Researcher: What stands out on this target is a glutamate in the middle of a strand, with a histidine, a tyrosine and a second glutamate close by and an arginine not far off. The target is the L-amino acid N-acyltransferase YncA from Bacillaceae, an enzyme that transfers acyl groups to amino acids. The binder is an 88-residue minibinder.

Target sequence: MYCRRAVKEDIEEIQDIAIQSWHDTYEGLIPRDVQDAFLNKAYSKERLEQRINKANMFVCEKAGHMIGFAGFFYETPTHAEVSAIYVLPGAQREGVGSALMRHLWAHMQNVENLYVDIESGNEKAENFYQSLGFKQEQEFEEVFEGFTLQTKRFRLQAK

Starting design: MRIAQRMIDYISEVVEEKASDPKTSPEDGEKLYRYAELLEENGEDDPENEELVDKIMEILKKKHPDDPVAQQFFEIFDDYRLFSEGIH

A model of the two together, with the target as the first chain:
Amino acid sequence: MYCRRAVKEDIEEIQDIAIQSWHDTYEGLIPRDVQDAFLNKAYSKERLEQRINKANMFVCEKAGHMIGFAGFFYETPTHAEVSAIYVLPGAQREGVGSALMRHLWAHMQNVENLYVDIESGNEKAENFYQSLGFKQEQEFEEVFEGFTLQTKRFRLQAK
Amino acid sequence: MRIAQRMIDYISEVVEEKASDPKTSPEDGEKLYRYAELLEENGEDDPENEELVDKIMEILKKKHPDDPVAQQFFEIFDDYRLFSEGIH
Repeated sequence: MYCRRAVKEDIEEIQDIAIQSWHDTYEGLIPRDVQDAFLNKAYSKERLEQRINKANMFVCEKAGHMIGFAGFFYETPTHAEVSAIYVLPGAQREGVGSALMRHLWAHMQNVENLYVDIESGNEKAENFYQSLGFKQEQEFEEVFEGFTLQTKRFRLQAK
Repeated sequence: MRIAQRMIDYISEVVEEKASDPKTSPEDGEKLYRYAELLEENGEDDPENEELVDKIMEILKKKHPDDPVAQQFFEIFDDYRLFSEGIH
């Protein structure tokens, strides 16, 4: 298992992982048409090229196949947020999420607090981040592509 | 777009520093303070917030184009806008 920076040639595989992971994760939590609207917008070729150019996106490979990707962004000079950690459904529970998280940490600078927002009801993601030491800080409503959802905000304080 | 409270606080710190800078006219300083106050009053999930940040950035880009604090803010918010779409 090998994690590296994403490159433009990775875009189609990232799109495929995003689609599969979203459909698997959010079935029953977010309507399919809302999921697809987000995926078409946020994971378009143009948007992914911009994210890759910022060098904050990473992929994990196993046996020459991409099995997951992750990204982060800063909200202040000392606060960052995990924008995504998505792993193919068939590769989950193999330590891929942990490897991606360690890779994100290794590329963050001056981060005192790390955040992630998780849709209420996504128990696998919640358990994963709690196992890494994240603690729930907030719960709130937000409107997402015209759909109202409940979001839990988690925080990990750097030691 | 949701703008997290910690980013709103950061923007307020940038505004406080730059509104008192001698290169900032009294009129522009008042605008900067007003926009930052509205961000604080609106909270995280208000449709006006992105426009308010854009107005703050417009003044800072015009009056403080090469300032390191302002440049860091421009870079952070540009990344925020690019990466923070919807749920994560």

Researcher: How does the start meet that glutamate, and how far can the answers be trusted?

Modeller: Structures and effects on binding alike are computed estimates; nothing here has been measured. The glutamate is E75 of the target. In the starting model the binder's R6, on helix 1, forms salt bridges with the target's E75 and E81 and packs against E75, H79 and Y115, but it also lies near the target's R153, a like charge. Helix 4 of the binder covers F73 to P77 and reaches a basic helix holding R47, R51 and K54.

Researcher: Start with helix 1. What happens with R6→F and M7→L together?

Modeller: This variant is expected to hurt badly, so the start remains the incumbent. R6 had its salt bridges to the target's E75 and E81, and M7 packed on E75. With both edits, the model no longer settles on a trustworthy placement, so there are no new contacts to read. Phenylalanine cannot pair with the acids as arginine does, which may contribute, but the two edits cannot be separated.

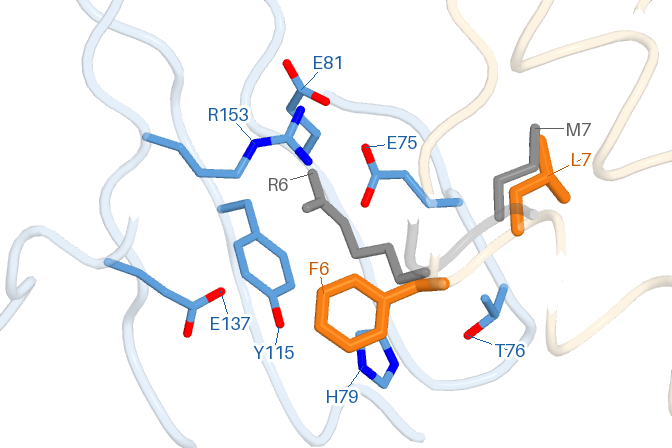
Close-up of R6→F and M7→L, with the old side chains in gray, the new ones in orange and target residues including E75, H79, E81, Y115 and R153 in blue. Throughout, dashed lines are the polar contacts of just the one model drawn; the text follows the consensus of the predictions, so the two can differ.

Researcher: And E75→Q on the binder's own helix 4, not to be confused with the target's E75?

Modeller: The modelled interaction is essentially unchanged, and the incumbent stays. Neither the glutamate nor the glutamine makes a steady contact with the target. Removing a charge there probably matters little because nothing on the target is close enough to feel it strongly.

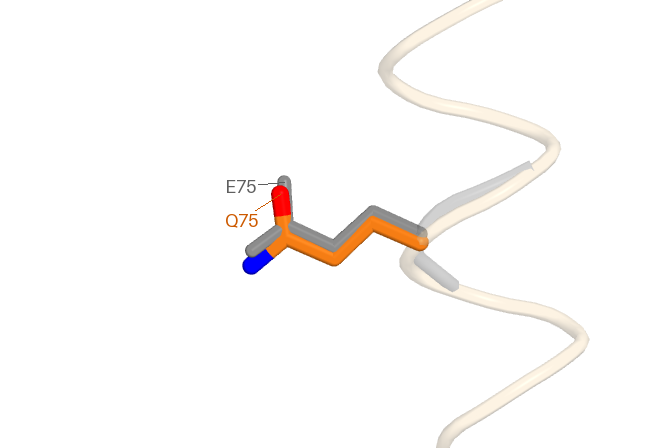
Close-up of E75→Q on the binder, where no target residue is close enough to be drawn.

Researcher: Back to position 6 on helix 1, with M7 in place. What does R6→H do?

Modeller: The modelled interaction gets much stronger, and this variant becomes the incumbent. H6 gives up the salt bridges to the target's E75 and E81, but it hydrogen-bonds to E75 and still packs on E75, H79 and Y115. The crowding of like charges near the target's R153 is gone, at position 6 and also at the binder's R2. Nearby, the binder's E44 now hydrogen-bonds to the target's Q138. A likely reason is that the shorter histidine keeps the contact with E75 without pushing a long, charged arm towards R153.

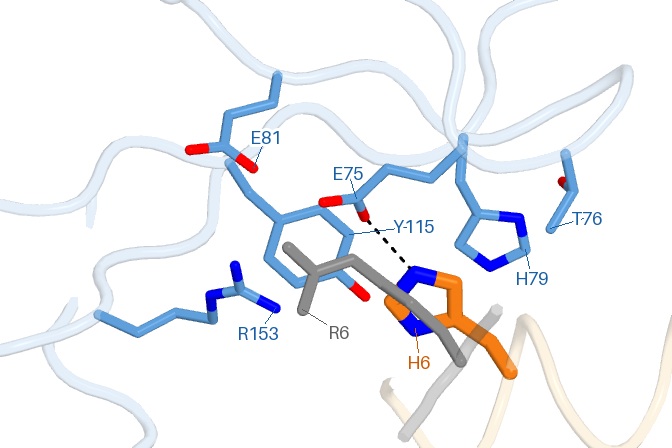
Close-up of R6→H beside the target's E75, H79, E81, Y115 and R153.

Researcher: With H6 carried forward, what about its neighbour, M7→K?

Modeller: That edit is expected to hurt, so the incumbent holds. M7 packs on the target's E75, whereas K7 only brushes E75 and T76. Further away, the binder's Y80 loses its packing on F73 and E75, while the backbone of L82 gains a hydrogen bond to R51. The lysine has the opposite charge to E75, yet that does not seem to make up for the lost packing.

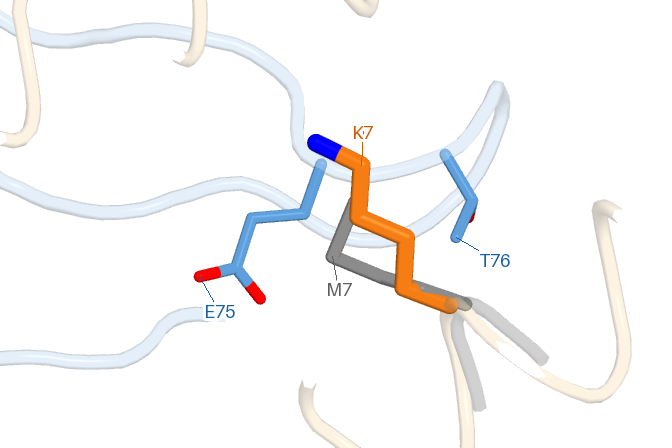
Close-up of M7→K beside the target's E75 and T76.

Researcher: R2 sits in the loop before helix 1. Does R2→K, which keeps the positive charge, make a difference?

Modeller: A large one: the modelled interaction gets much weaker, and R2 stays. R2 packs on the target's F140; K2 makes only loose contact with F140 and Q138. The hydrogen bond from the binder's E44 to Q138 disappears as well. Since the charge is the same in both, charge alone probably isn't what makes R2 useful; the arginine's larger end group may cover F140 better.

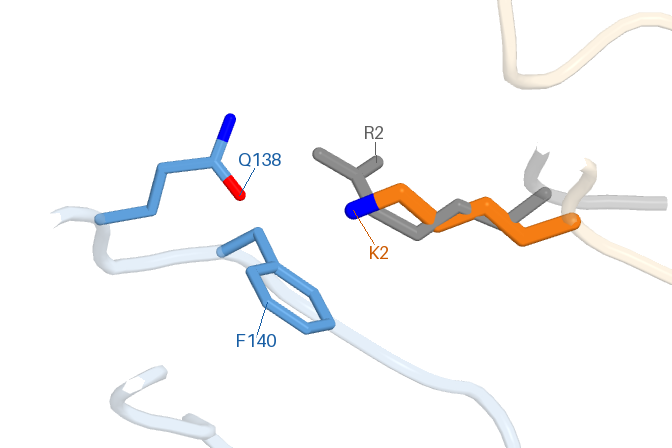
Close-up of R2→K beside the target's Q138 and F140.

Researcher: Now the far end of helix 4. What does F83→L do?

Modeller: No real change is predicted, and F83 is kept. Both side chains pack on the target's R51 and F73. Leucine is smaller and not aromatic, so a greasy side chain of either kind seems to serve here.

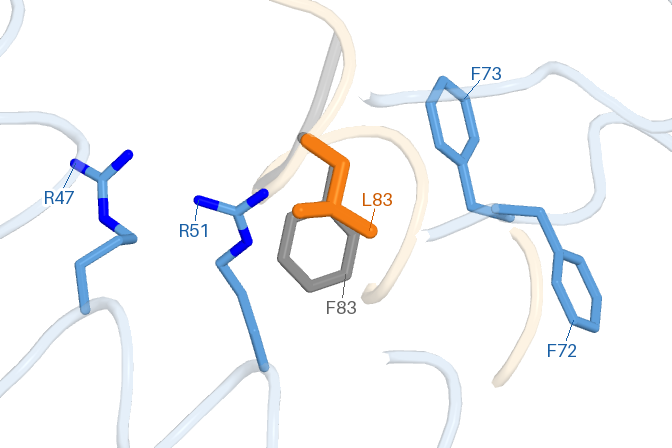
Close-up of F83→L beside the target's R47, R51, F72 and F73.

Researcher: Suppose position 6 goes back to arginine, H6→R, along with E51→A on helix 3?

Modeller: This pair is expected to hurt badly, and the incumbent stands. R6 regains its salt bridges to the target's E75 and E81, but again lies close to R153, as does the binder's R2. E44 trades its hydrogen bond to Q138 for a salt bridge with R153. Position 51 has no steady target contact before or after. The renewed crowding of positive charge is a plausible cause, though the pairing leaves some doubt.

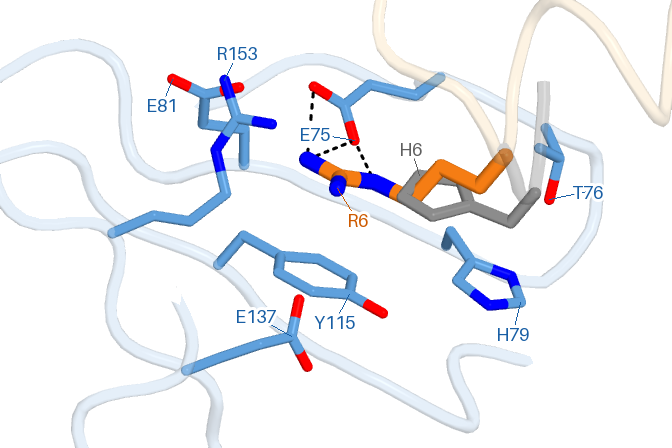
Close-up of H6→R, from the variant with E51→A, beside the target's E75, H79, E81, Y115, E137 and R153.

Researcher: The same H6→R, this time with H64→F in a loop?

Modeller: The modelled interaction gets weaker, though the drop is smaller than with E51→A. The incumbent is unchanged. R6 makes a salt bridge with the target's E75 and packs on H79 and Y115, again near R153. E44 loses its hydrogen bond to Q138. Neither H64 nor F64 touches the target steadily, so the contacts do not explain why this drop is milder.

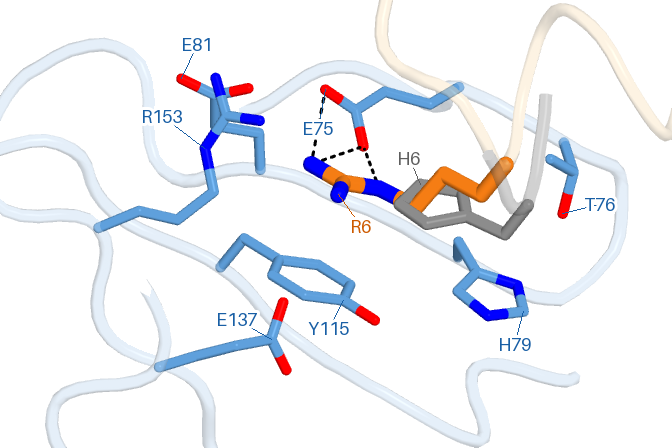
Close-up of H6→R, from the variant with H64→F, beside the target's E75, H79, E81, Y115, E137 and R153.

Researcher: Then I76→R, in the middle of helix 4, with H6 back in place?

Modeller: It is expected to hurt, so I76 remains. The isoleucine packs on the target's Y74, E75, T76 and P77; R76 keeps the first three and loses P77. Its neighbours suffer too: Q72 comes away from P77, and both Y80 and S84 come away from F73. A long, charged side chain probably fits this packed stretch less well than a compact greasy one, even with E75 nearby.

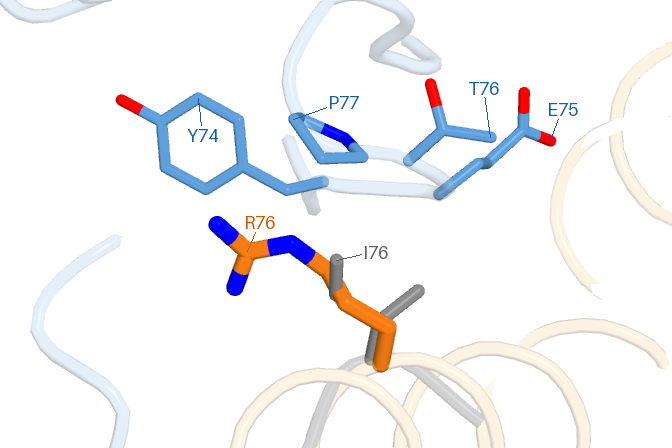
Close-up of I76→R beside the target's Y74, E75, T76 and P77.

Researcher: What if H6→R is paired with A36→K on helix 2?

Modeller: The modelled interaction gets much weaker, and the incumbent keeps H6 and A36. R6 forms salt bridges with the target's E75 and E81 and again sits close to R153, while E44 loses Q138. Position 36 makes no steady target contact with either residue. Across three different partners, arginine at position 6 always comes out behind histidine, which fits the idea that R153 makes a second positive charge unwelcome.

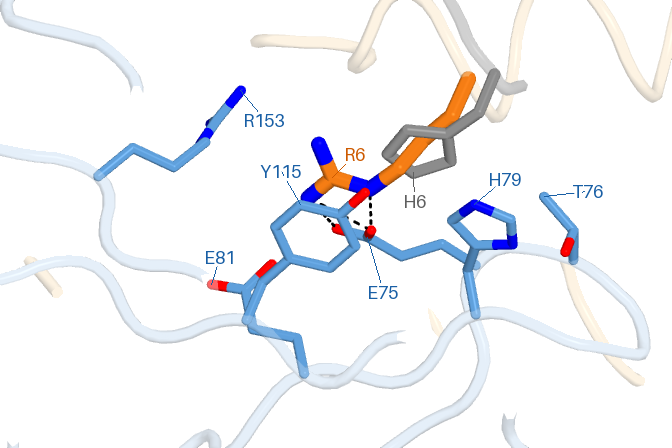
Close-up of H6→R, from the variant with A36→K, beside the target's E75, H79, E81, Y115 and R153.

Researcher: Next, the two ends of the chain: A4→P near the start and H88→Q at the very end.

Modeller: Together they are expected to help, a clear gain though not a huge one, and both are carried forward. A4 only grazes the target's R153; P4 touches E75 and R153 just as lightly. In the incumbent, the backbone of H88 hydrogen-bonds to Y26 and its side chain packs on D117. Q88 keeps the backbone bond and loses D117. These contacts do not account for the gain, and nothing shows which edit brings it.

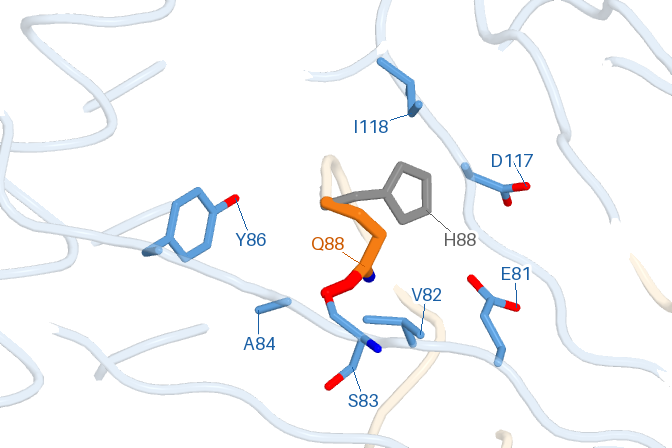
Close-up of H88→Q, from the variant with A4→P, beside the target's E81, V82, S83, A84, Y86, D117 and I118.

Researcher: With P4 and Q88 in the incumbent, does the hydroxyl of Y80 on helix 4 matter? Take Y80→F.

Modeller: Apparently not: the prediction is level, and Y80 stays. Tyrosine and phenylalanine both pack on the target's F73 and E75. The aromatic ring, which they share, is probably what counts.

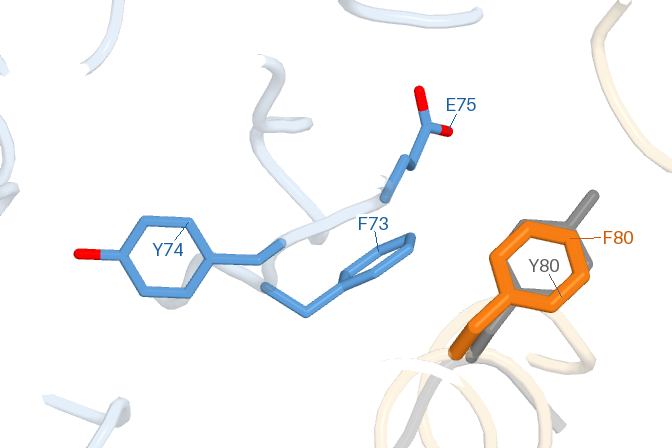
Close-up of Y80→F beside the target's F73, Y74 and E75.

Researcher: And M1→G, at the first residue?

Modeller: This edit is expected to hurt badly, so M1 is retained. That is hard to explain, because M1 has no steady contact with the target. The variant gets no reliable placement in the model, which leaves no new contacts to compare and no clear cause.

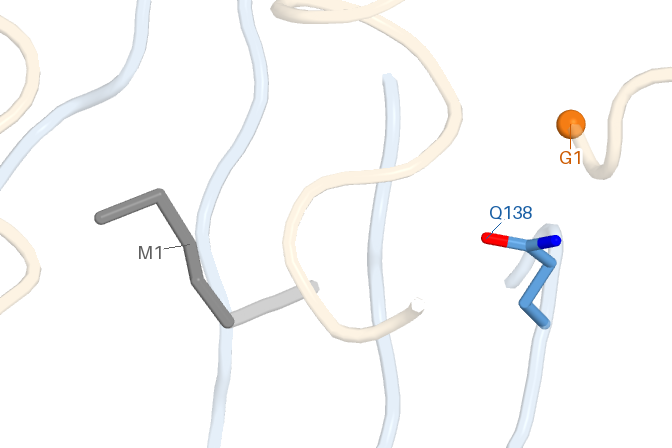
Close-up of M1→G, with the variant laid onto the earlier design's pose, beside the target's Q138.

Researcher: What about S25→T in a loop, together with E48→K on helix 3?

Modeller: The modelled interaction holds steady, and the incumbent is kept. None of the four side chains, old or new, makes a steady contact with the target. Even the reversed charge at position 48 has little visible effect, probably because it lies away from the interface.

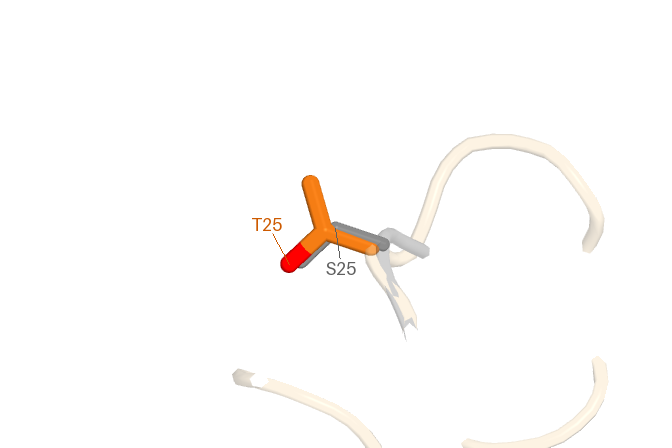
Close-up of S25→T, from the variant with E48→K, where no target residue is close enough to be drawn.

Researcher: Position 83 faces arginine and lysine. Does an acid suit it? Consider F83→D with E50→R on helix 3.

Modeller: The pair is expected to hurt, and F83 remains. F83 packs on the target's R51, K54 and F73. D83 gains a salt bridge with R51 and still packs on F73, but loses K54. Position 50 has no steady target contact either way. One salt bridge probably does not repay the greasy surface given up, though E50→R was changed alongside.

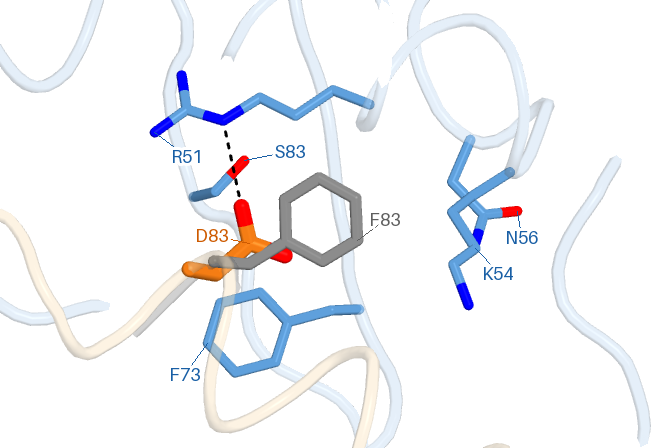
Close-up of F83→D, from the variant with E50→R, beside the target's R51, K54, N56, F73 and S83.

Researcher: Finally, R2→F with H6→N?

Modeller: The modelled interaction gets much weaker, so the incumbent stands. R2 hydrogen-bonds to the target's Q138 and packs on F140; F2 keeps only F140. N6 keeps the hydrogen bond to E75 and packs on T76 and H79, but loses Y115. P4 now packs on E75 and R153, and F83 on S83, while Y80 loses E75. Asparagine is smaller than histidine and has no ring, which may cost some packing, but the two edits cannot be told apart.

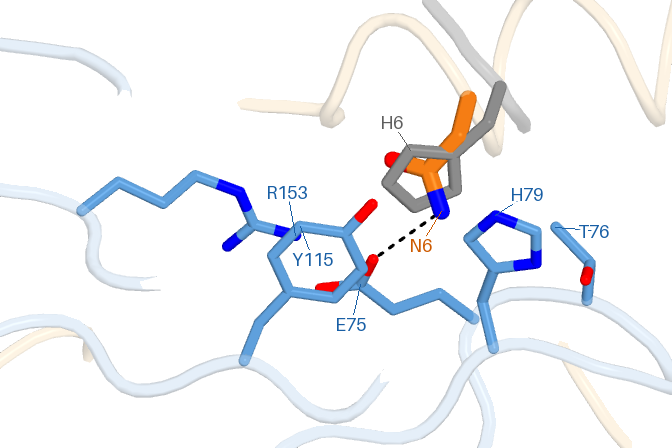
Close-up of H6→N, from the variant with R2→F, beside the target's E75, T76, H79, Y115 and R153.

Researcher: Which design comes out best overall?

Modeller: The one carrying R6→H, A4→P and H88→Q, which is predicted to bind far better than the start.

Final design: MRIPQHMIDYISEVVEEKASDPKTSPEDGEKLYRYAELLEENGEDDPENEELVDKIMEILKKKHPDDPVAQQFFEIFDDYRLFSEGIQ

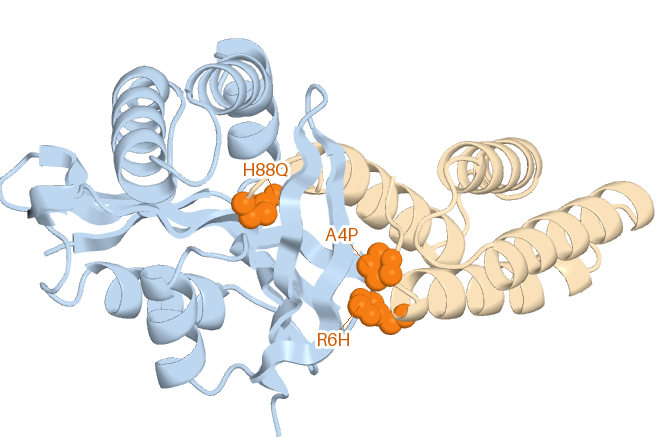
The whole final complex, with the target in pale blue, the binder in pale orange and the side chains that differ from the start as orange spheres.

Researcher: So what does this target want from a binder?

Modeller: Beside the target's E75, H79 and Y115, the predictions favor histidine at position 6. Arginine pairs with the acids but sits too near R153, and it trails histidine in every comparison. Phenylalanine and asparagine also do poorly there, though only alongside other edits.

At position 2, they favor arginine, which reaches both F140 and Q138. Lysine is much worse although it keeps the charge, and phenylalanine does badly in a pair.

Against the strand from F73 to P77, they favor uncharged packing: methionine at 7, isoleucine at 76 and an aromatic ring at 80, with or without its hydroxyl. Lysine at 7 and arginine at 76 both weaken the model. At 83, phenylalanine and leucine are equally good; aspartate looks worse despite its salt bridge, with the doubt that E50→R came with it.

Acids do have a place at the edge, where D79 pairs with the target's K54 and E85 with K41, but no edit tests either. The gain from P4 and Q88 is shared and unexplained, and M1 is best left alone for reasons the contacts do not show. The broad lesson is to avoid judging a side chain by its opposite charge alone: the predictions favor those that also pack well and stay clear of like charges.